# Reading the interface between a minibinder and an MPN domain protein

Let's begin with the starting design, a minibinder of 85 residues: MVVRLGDVEVTVSEDGRDIEAVGPGFALRIHEDPSGRLTIQAVNLGVPPDDVDPDETPAERRERLRRRARRYLREILRLRRALRQ

Its target is an MPN domain-containing protein from Gammaproteobacteria: MDTFTLPRPLVNTILNQAQQSPDKEICGLIGGRDGRAEHCYPIDNAALDRTRRFQMDPRAQIETMRHMRDKGEALIAIYHSHPRAPALPSVTDLSEASYPEAVYLIVSLNTIGVLEMAAFRIKDRRAEEIALQLA

In silico complex, binder last:
């Protein structure tokens, strides 16, 4: 079974970001070495309608990926939040995914008291859910 | 202080202002600031690798895990209230 291990400090960072903007999608990158998630890089959402879409600010995305490369990190995961939708990729998420080797993490705030987070690989507009494990 | 609530391990700081909990597919943090305001972050991480019931559909499993996560949250909040009394 394919499993993605996510350290608790990174979970905490993502949840903090999402809950500070509960009505708008947030996003960011996770980098690391040897296939391990090590660092979370929140990135501003530059979409015109941030309540229903995310688009990482292109300049920040490029600068962050350069920063990761300079530190010897690879892109491990891309994350974003759904304020009013489940933790599943939307049609737009599937069509715009361009990193088939990365894990896509989706956090849903459309819940009662407990947020939901799920992980996927996305290739050819299809998603395969993978198991999350805390570290 | 460490307390077990079923499969969830709950850690409470010495001043009682911070609570962390970890269990199969579940994590929670509670922080109380000096003014008494609570920040609660609880997350359901879906299906753990070792929690498979072959008679459940994926949708049924997701709903079962949602109910479990909400129960853990309720029990931990109840624990917090008890510790403050």
């Amino acid at each position: 079974m394919d499993t993605f291990t996510l350290p608790r400090p990174l979970v905490n960072t993502i949840l903090n970001q999402a809950q500070q903007s509960p009505d708008k999608e947030i996003c960011g990158l996770i980098g690391g070495r040897d296939g391990r998630a090590e660092h979370c890089y929140p990135i501003d959402n530059a979409a015109l309608d941030r309540t229903r879409r995310f688009q990482m600010d292109p300049r920040a995305q490029i600068e962050t990926m350069r920063h990761m490369r300079d530190k010897g990190e690879a892109l491990i995961a891309i994350y974003h939040s759904h304020p009013r939708a489940p933790a599943l990729p939307s049609v737009t998420d599937l069509s715009e995914a361009s990193y088939p080797e990365a894990v896509y993490l989706i956090v849903s705030l459309n819940t009662i008291g407990v947020l939901e987070m799920a992980a996927f690989r996305i290739k050819d507009r299809r998603a395969e859910e993978i198991a999350l494990q805390l570290a | 202080m460490v307390v077990r609530l079923g499969d969830v391990e709950v850690t409470v700081s010495e001043d009682g202002r911070d609570i962390e909990a970890v269990g199969p597919g579940f994590a929670l943090r509670i922080h109380e600031d000096p003014s008494g305001r609570l920040t609660i972050q609880a997350v359901n991480l879906g299906v753990p690798p070792d929690d498979v019931d072959p008679d459940e559909t994926p949708a049924e499993r997701r709903e079962r895990l949602r109910r479990r996560a909400r129960r853990y949250l309720r029990e931990i909040l109840r624990l917090r209230r008890a510790l403050r009394q």

Every structure and every outcome here comes from a computer prediction, and nothing has been measured.

The binder lays its fifth strand alongside a strand of the target, with binder A42 and N44 making backbone hydrogen bonds to target L115 and, in the case of N44, to M117 as well. Binder V43 and L45 add hydrophobic contacts. On one side of this pairing, binder V22, R29 and Q41 meet the target's helical residues from R8 to Q19. On the other, the binder's helix covers the target loop from I112 to V114, and binder R66 forms a salt bridge with target E116.

We compare each variant with the current lead, the best design so far, beginning with this one.

## Facing the target's helix

Our first variant combines R29Y and Q41Y, and the calculation disfavors it. In the current lead, binder R29 on the fourth strand rests against target N12, while binder Q41 touches target L15 and hydrogen-bonds to N16 and Q19. A tyrosine ring may fit poorly where that slender amide sits. The model cannot place the variant reliably, however, so we have no new contacts to inspect.

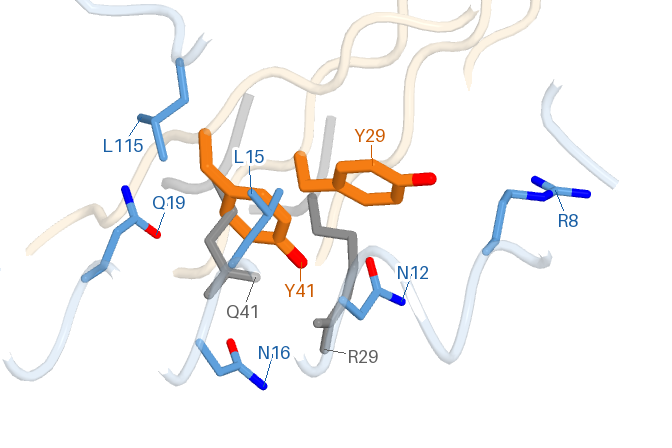
Q41Y and R29Y are laid onto the earlier design's pose, with old side chains in gray, new ones in orange, and target R8, N12, L15, N16, Q19 and L115 in blue. These views use one predicted model apiece and draw its polar contacts as dashes; the text goes by what most predictions agree on, which may be fewer bonds.

Now take R29L with Q41Y. This variant is much less likely to bind, by the model, and its position is also uncertain. It differs from the previous one only at position 29, so in this setting leucine fares worse than tyrosine. Perhaps a purely hydrocarbon side chain is a poorer neighbor for the target's polar N12.

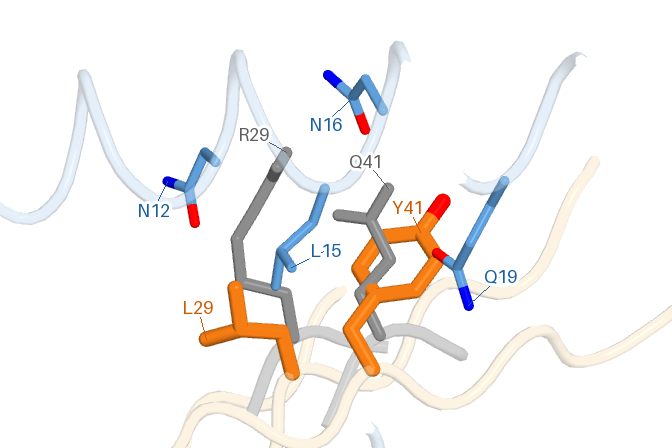
Q41Y and R29L are superimposed on the earlier pose, beside target N12, L15, N16 and Q19.

## The paired strand and its surroundings

V43L, R70M and L73G together are predicted to destabilize the complex greatly. In the current lead, binder V43 nestles among target L15, L115 and E116. From the binder's helix, R70 touches target I112 and L73 covers target G113 and V114. Glycine removes that side chain and tends to loosen helices, while leucine may crowd the strand site. With no dependable structure, we cannot separate these possibilities.

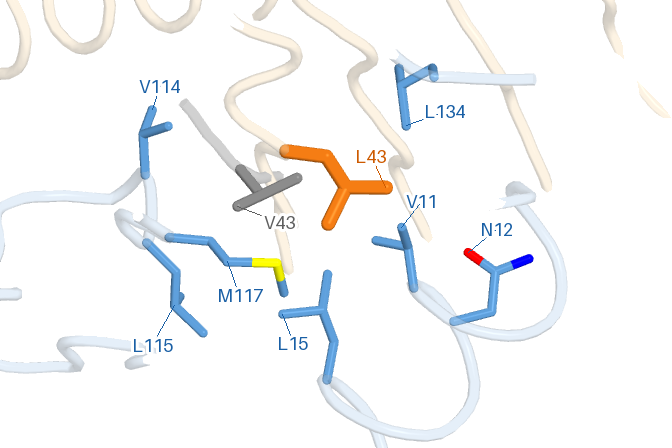
V43L is overlaid on the earlier pose, among target residues including L15, V114, L115 and M117.

Next come E20D, I40Q and N44F, a combination the calculation strongly favors. On the third strand, binder E20 only grazes target R8, whereas the shorter D20 forms a salt bridge with it. On the fifth, Q40 turns a marginal contact with target Q19 into a hydrogen bond involving the backbone. Binder F44 keeps the strand pairing and lays its ring against target V114, L115 and E116, plausibly shielding those backbone bonds from water.

The rest of the interface shifts too. Binder G46 gains a backbone bond to target M117, binder A27 meets target R8, and binder V47 reaches target M1. In exchange, binder Q41 loses its bond to target N16, and binder L45 and R66 no longer lie against target M117 and E116, respectively. We cannot credit any single replacement, and all three pass into the current lead.

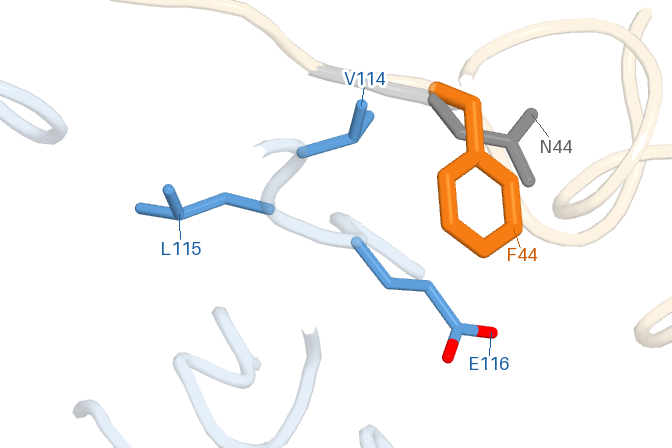
N44F is shown with target V114, L115 and E116.

## The binder's helix and the neighboring sheet

On this background, R66Y with A69V makes binding far less likely, by the model. Both sites are on the binder's helix, where R66 pairs with the charge of target E116 and A69 sits against target V114. Tyrosine removes a charge, and valine puts a branched side chain where there may be room for only a methyl group. No trustworthy arrangement emerges to tell us which matters.

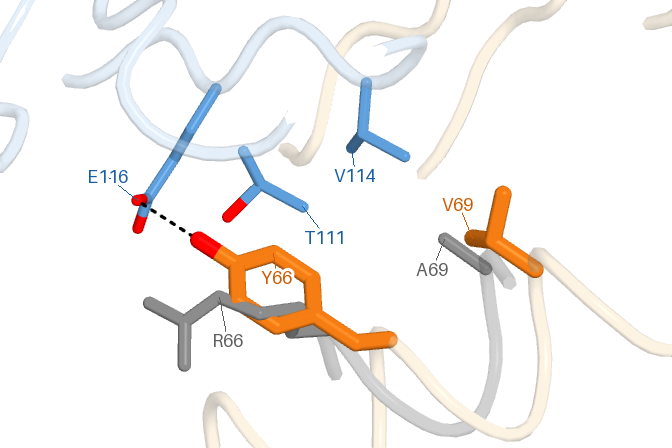
R66Y and A69V appear beside target T111, V114 and E116.

What about Q40I with Q41F? The calculation strongly disfavors the pair and leaves the binder's placement unresolved. In the current lead, binder Q40 has its backbone bond with target Q19, and binder Q41 leans on target L15. The starting design accommodates isoleucine at position 40, so suspicion falls on the rigid ring at 41, although this variant does not isolate it.

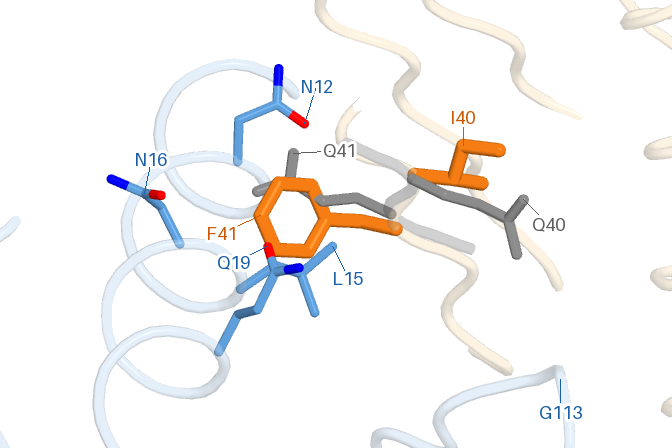
Q41F and Q40I are drawn with target N12, L15, N16, Q19 and G113.

Back on the helix, R62V and L73F are predicted to destabilize the complex severely. Binder R62 forms salt bridges with target E116 and E129, touches L88 and hydrogen-bonds to the backbone of A87. Valine has neither the reach nor the charge for that job. Phenylalanine may also be awkward where binder L73 meets target G113 and V114, but the variant has no convincing bound structure in which to check.

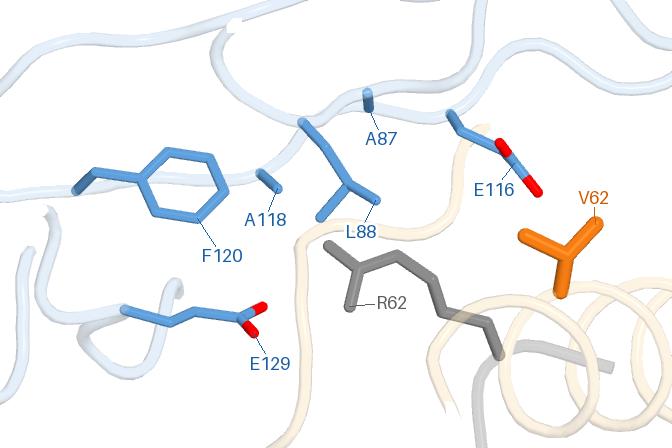
R62V is shown near target A87, L88, E116, A118, F120 and E129.

The variant with L28F and R61L is heavily disfavored by the calculation, which settles on no clear binding geometry. Binder L28, on the fourth strand, only brushes target R8, while binder R61, on the helix, makes a salt bridge with target E129. Leucine cannot supply that charge. A larger residue at 28 could also disturb the binder's own fold, though the contacts cannot tell us that.

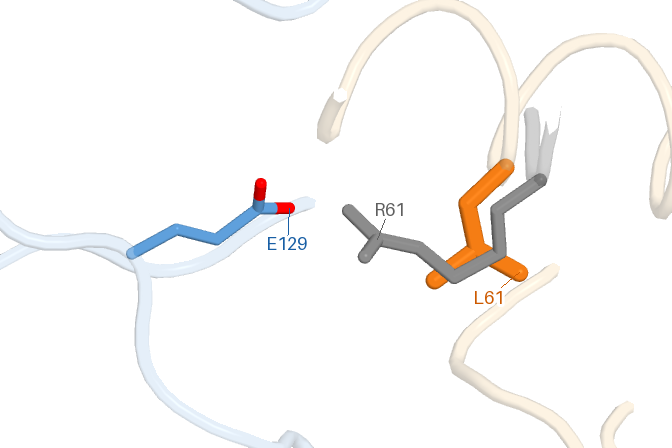
R61L is placed on the earlier design's pose, opposite target E129.

With A42F and P49Y, the model finds binding much less likely. Binder A42 lies in the paired strand, bonded to the backbone of target L115 and close against V114. Binder P49, in the following loop, touches target Q133. A ring in place of alanine might force the strands apart, and losing proline might loosen the loop. Both are inferences, since the variant's position is uncertain.

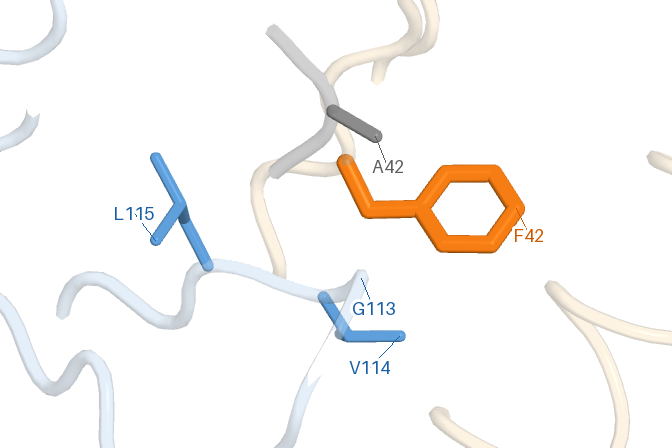
A42F appears next to target G113, V114 and L115.

## Across the sheet to the loop

Now consider A27Q and T39R, which are predicted to stabilize the complex. On the fourth strand, binder A27 simply touches target R8. Glutamine reaches farther, hydrogen-bonding to target R8 and N12 while lying against R8 and V11. Binder Q41 also regains its bond to target N16 and its close fit against Q19.

Position 39 has no persistent target contact before or after. The contacts therefore point to Q27, whose amide suits this polar stretch of helix, but an indirect contribution from R39 remains possible. Both replacements join the current lead.

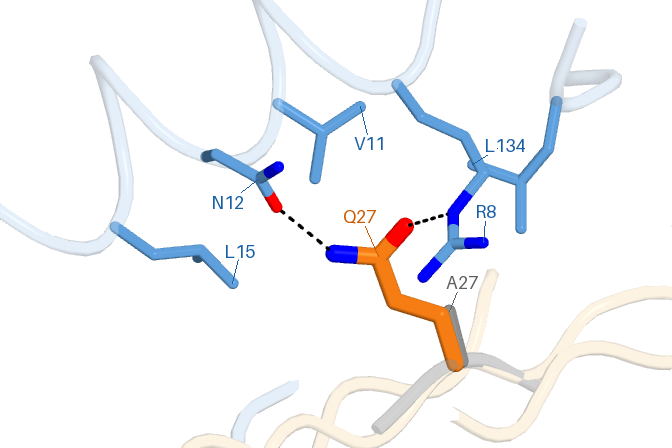
A27Q is shown with target R8, V11, N12, L15 and L134.

F44L with V47P is disfavored by the calculation. Binder L44 preserves the strand pairing and still touches target E116, but gives up the ring's side-chain contacts with V114 and L115. In the binder's loop, P47 keeps target M1 and E129 while losing A131 and the backbone bond to L132, as might be expected of a residue with no amide hydrogen.

Elsewhere, binder L45 recovers contact with target M117, and binder R66 settles against target E116. Yet binder Q27 parts from target V11, binder P49 parts from target Q133, and binder R61 loses its salt bridge. Keeping the central strand pairing is apparently not enough to match the current lead.

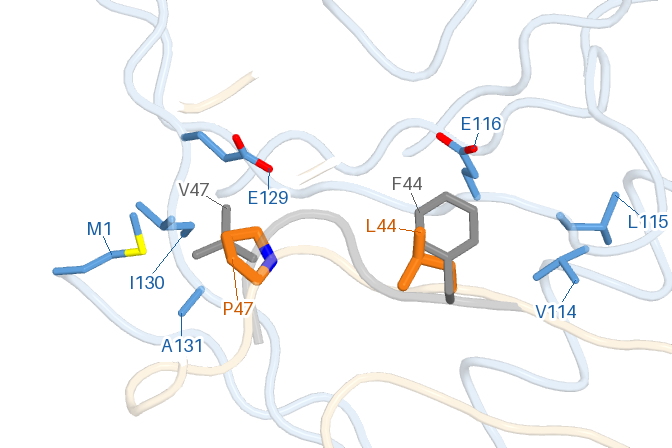
F44L and V47P are drawn with target M1, V114, L115, E116, E129, I130 and A131.

For F26I with A42K, the prediction is a large destabilization, with no reliable docking arrangement. Binder F26, on the fourth strand, hardly reaches target L134, so its contacts explain little. Lysine at 42 puts a long, charged side chain where alanine fits against the target's hydrophobic V114. Together with the A42F variant, this suggests that space there is tight.

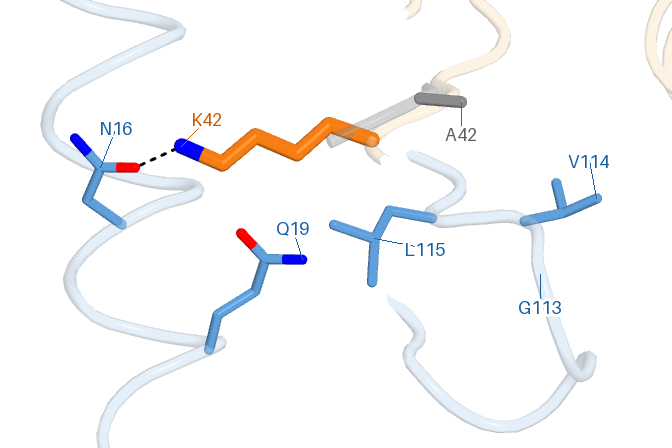
A42K is shown among target N16, Q19, G113, V114 and L115.

## The flanks of the interface

R66Q with R70Y leaves the predicted stability about the same. Binder Q66 gives up the salt bridge to target E116 and only skims T111. Binder Y70 keeps arginine's hydrogen bond to the backbone of target I112 and adds contact with I112 and V114, while binder L73 slips off target G113. The gains may offset the losses, or neither may matter much. Either way, the salt bridge at 66 is dispensable in this combination. The current lead stays.

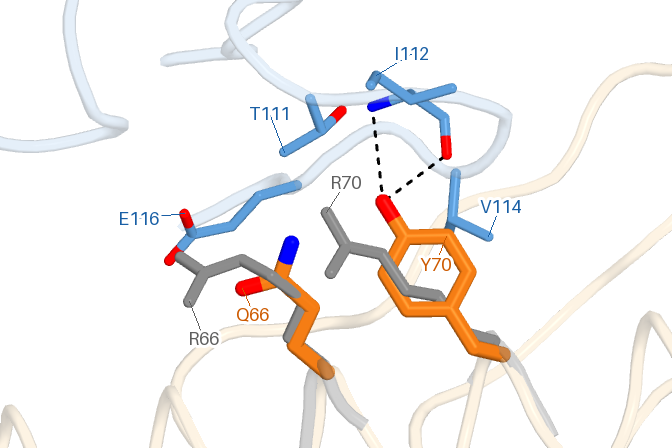
R70Y and R66Q appear with target T111, I112, V114 and E116.

Q41Y paired with V47E is far less likely to bind, by the model, which cannot position it with confidence. Tyrosine again removes the amide that bonds to target N16 and Q19. In the loop, binder V47 lies against target M1, E129 and A131, so glutamate there would bring a negative charge close to another, a plausible source of repulsion.

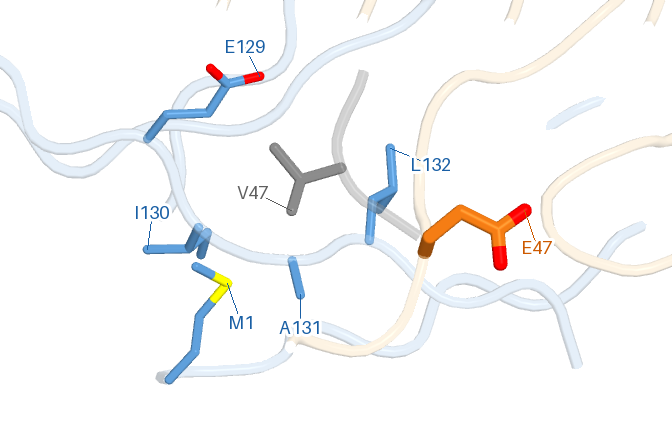
V47E is laid onto the earlier pose, near target M1, E129, I130, A131 and L132.

The calculation strongly disfavors the combination of D20Q, R29E and Q40T. Neutral Q20 on the binder loses the salt bridge to target R8 and finds no steady partner. Binder E29 hydrogen-bonds to target N12, where arginine rests against it, and position 40 remains on the fringe of target Q19. Binder Q41 also loses its close fit against that residue. The missing charge pair is a reasonable suspect, and a new hydrogen bond clearly does not guarantee a better prediction.

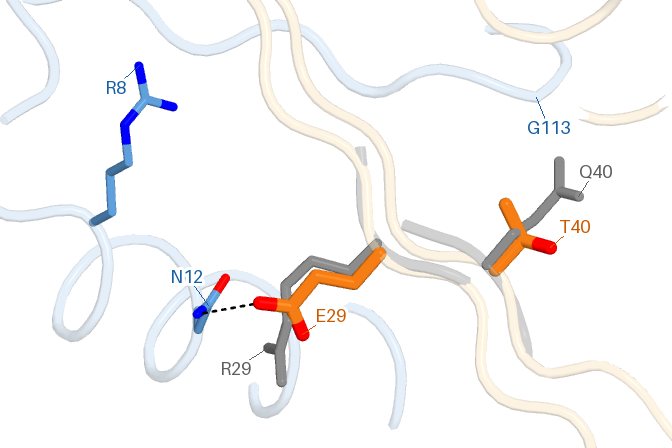
R29E and Q40T are shown with target R8, N12 and G113.

## Along the fifth strand

Q41W, F44R and L45W are predicted to destabilize the complex sharply. In the current lead, binder Q41 bonds to the target's helix, F44 covers target V114 through E116, and binder L45 fits against target L132, Q133 and L134. The tryptophans may be too bulky, and arginine is a poor substitute for a hydrophobic ring. The model offers no credible complex to distinguish these effects.

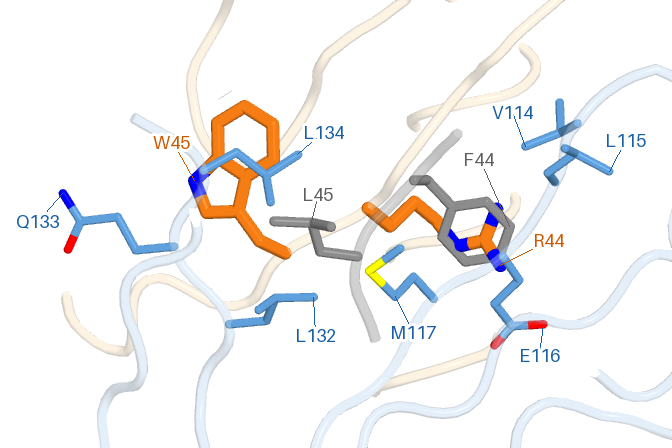
F44R and L45W are drawn beside target V114 through M117 and L132 through L134.

Q41S, L45Y and R62W make binding much less likely, by the model, and leave the bound arrangement in doubt. Serine is probably too short to span the contacts of binder Q41. Tyrosine adds bulk and a hydroxyl beside target L132 and L134, and tryptophan cannot reproduce the salt bridges from binder R62 to target E116 and E129. Any of these could contribute.

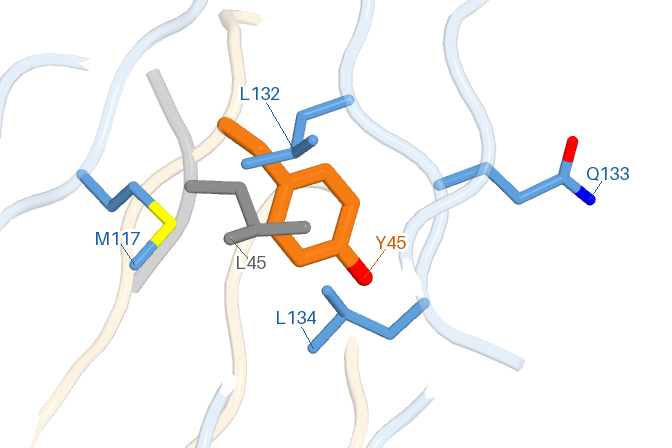
L45Y appears with target M117, L132, Q133 and L134.

## The whole interface

The best design of the series carries E20D, A27Q, T39R, I40Q and N44F. The calculation favors it strongly over the start and models its interface with confidence.

Here is its sequence: MVVRLGDVEVTVSEDGRDIDAVGPGFQLRIHEDPSGRLRQQAVFLGVPPDDVDPDETPAERRERLRRRARRYLREILRLRRALRQ

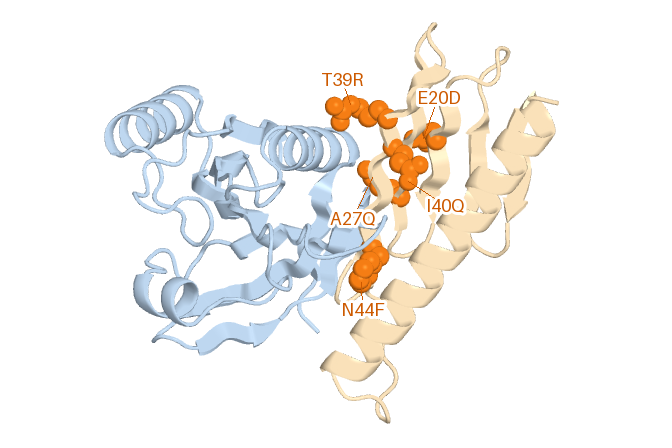
The whole final complex shows the target in pale blue and the binder in pale orange, with side chains that differ from the start as orange spheres.

So what does this target want from a binder? Because the replacements come in groups, our reading of each position is an inference. The predictions favor a strand that pairs with target L115 and M117, extended by backbone bonds from binder G46 and V47. Along that stretch of the binder, they favor a small A42, an aromatic F44 and medium-sized hydrophobic side chains at 43, 45 and 47.

Toward the target's helix, they favor polar partners: binder D20 for target R8, and glutamines at binder positions 27 and 41 for target R8, N12, N16 and Q19. On the binder's helix, they favor arginines at 61 and 62 facing target E116 and E129, with binder A69 and L73 against the target's loop. Positions 66 and 70 show some latitude.

The predictions argue against replacing binder Q41 with a ring or with serine, adding bulk at 42 or 45, putting proline or glutamate at 47, and removing the charges at 20, 61 or 62.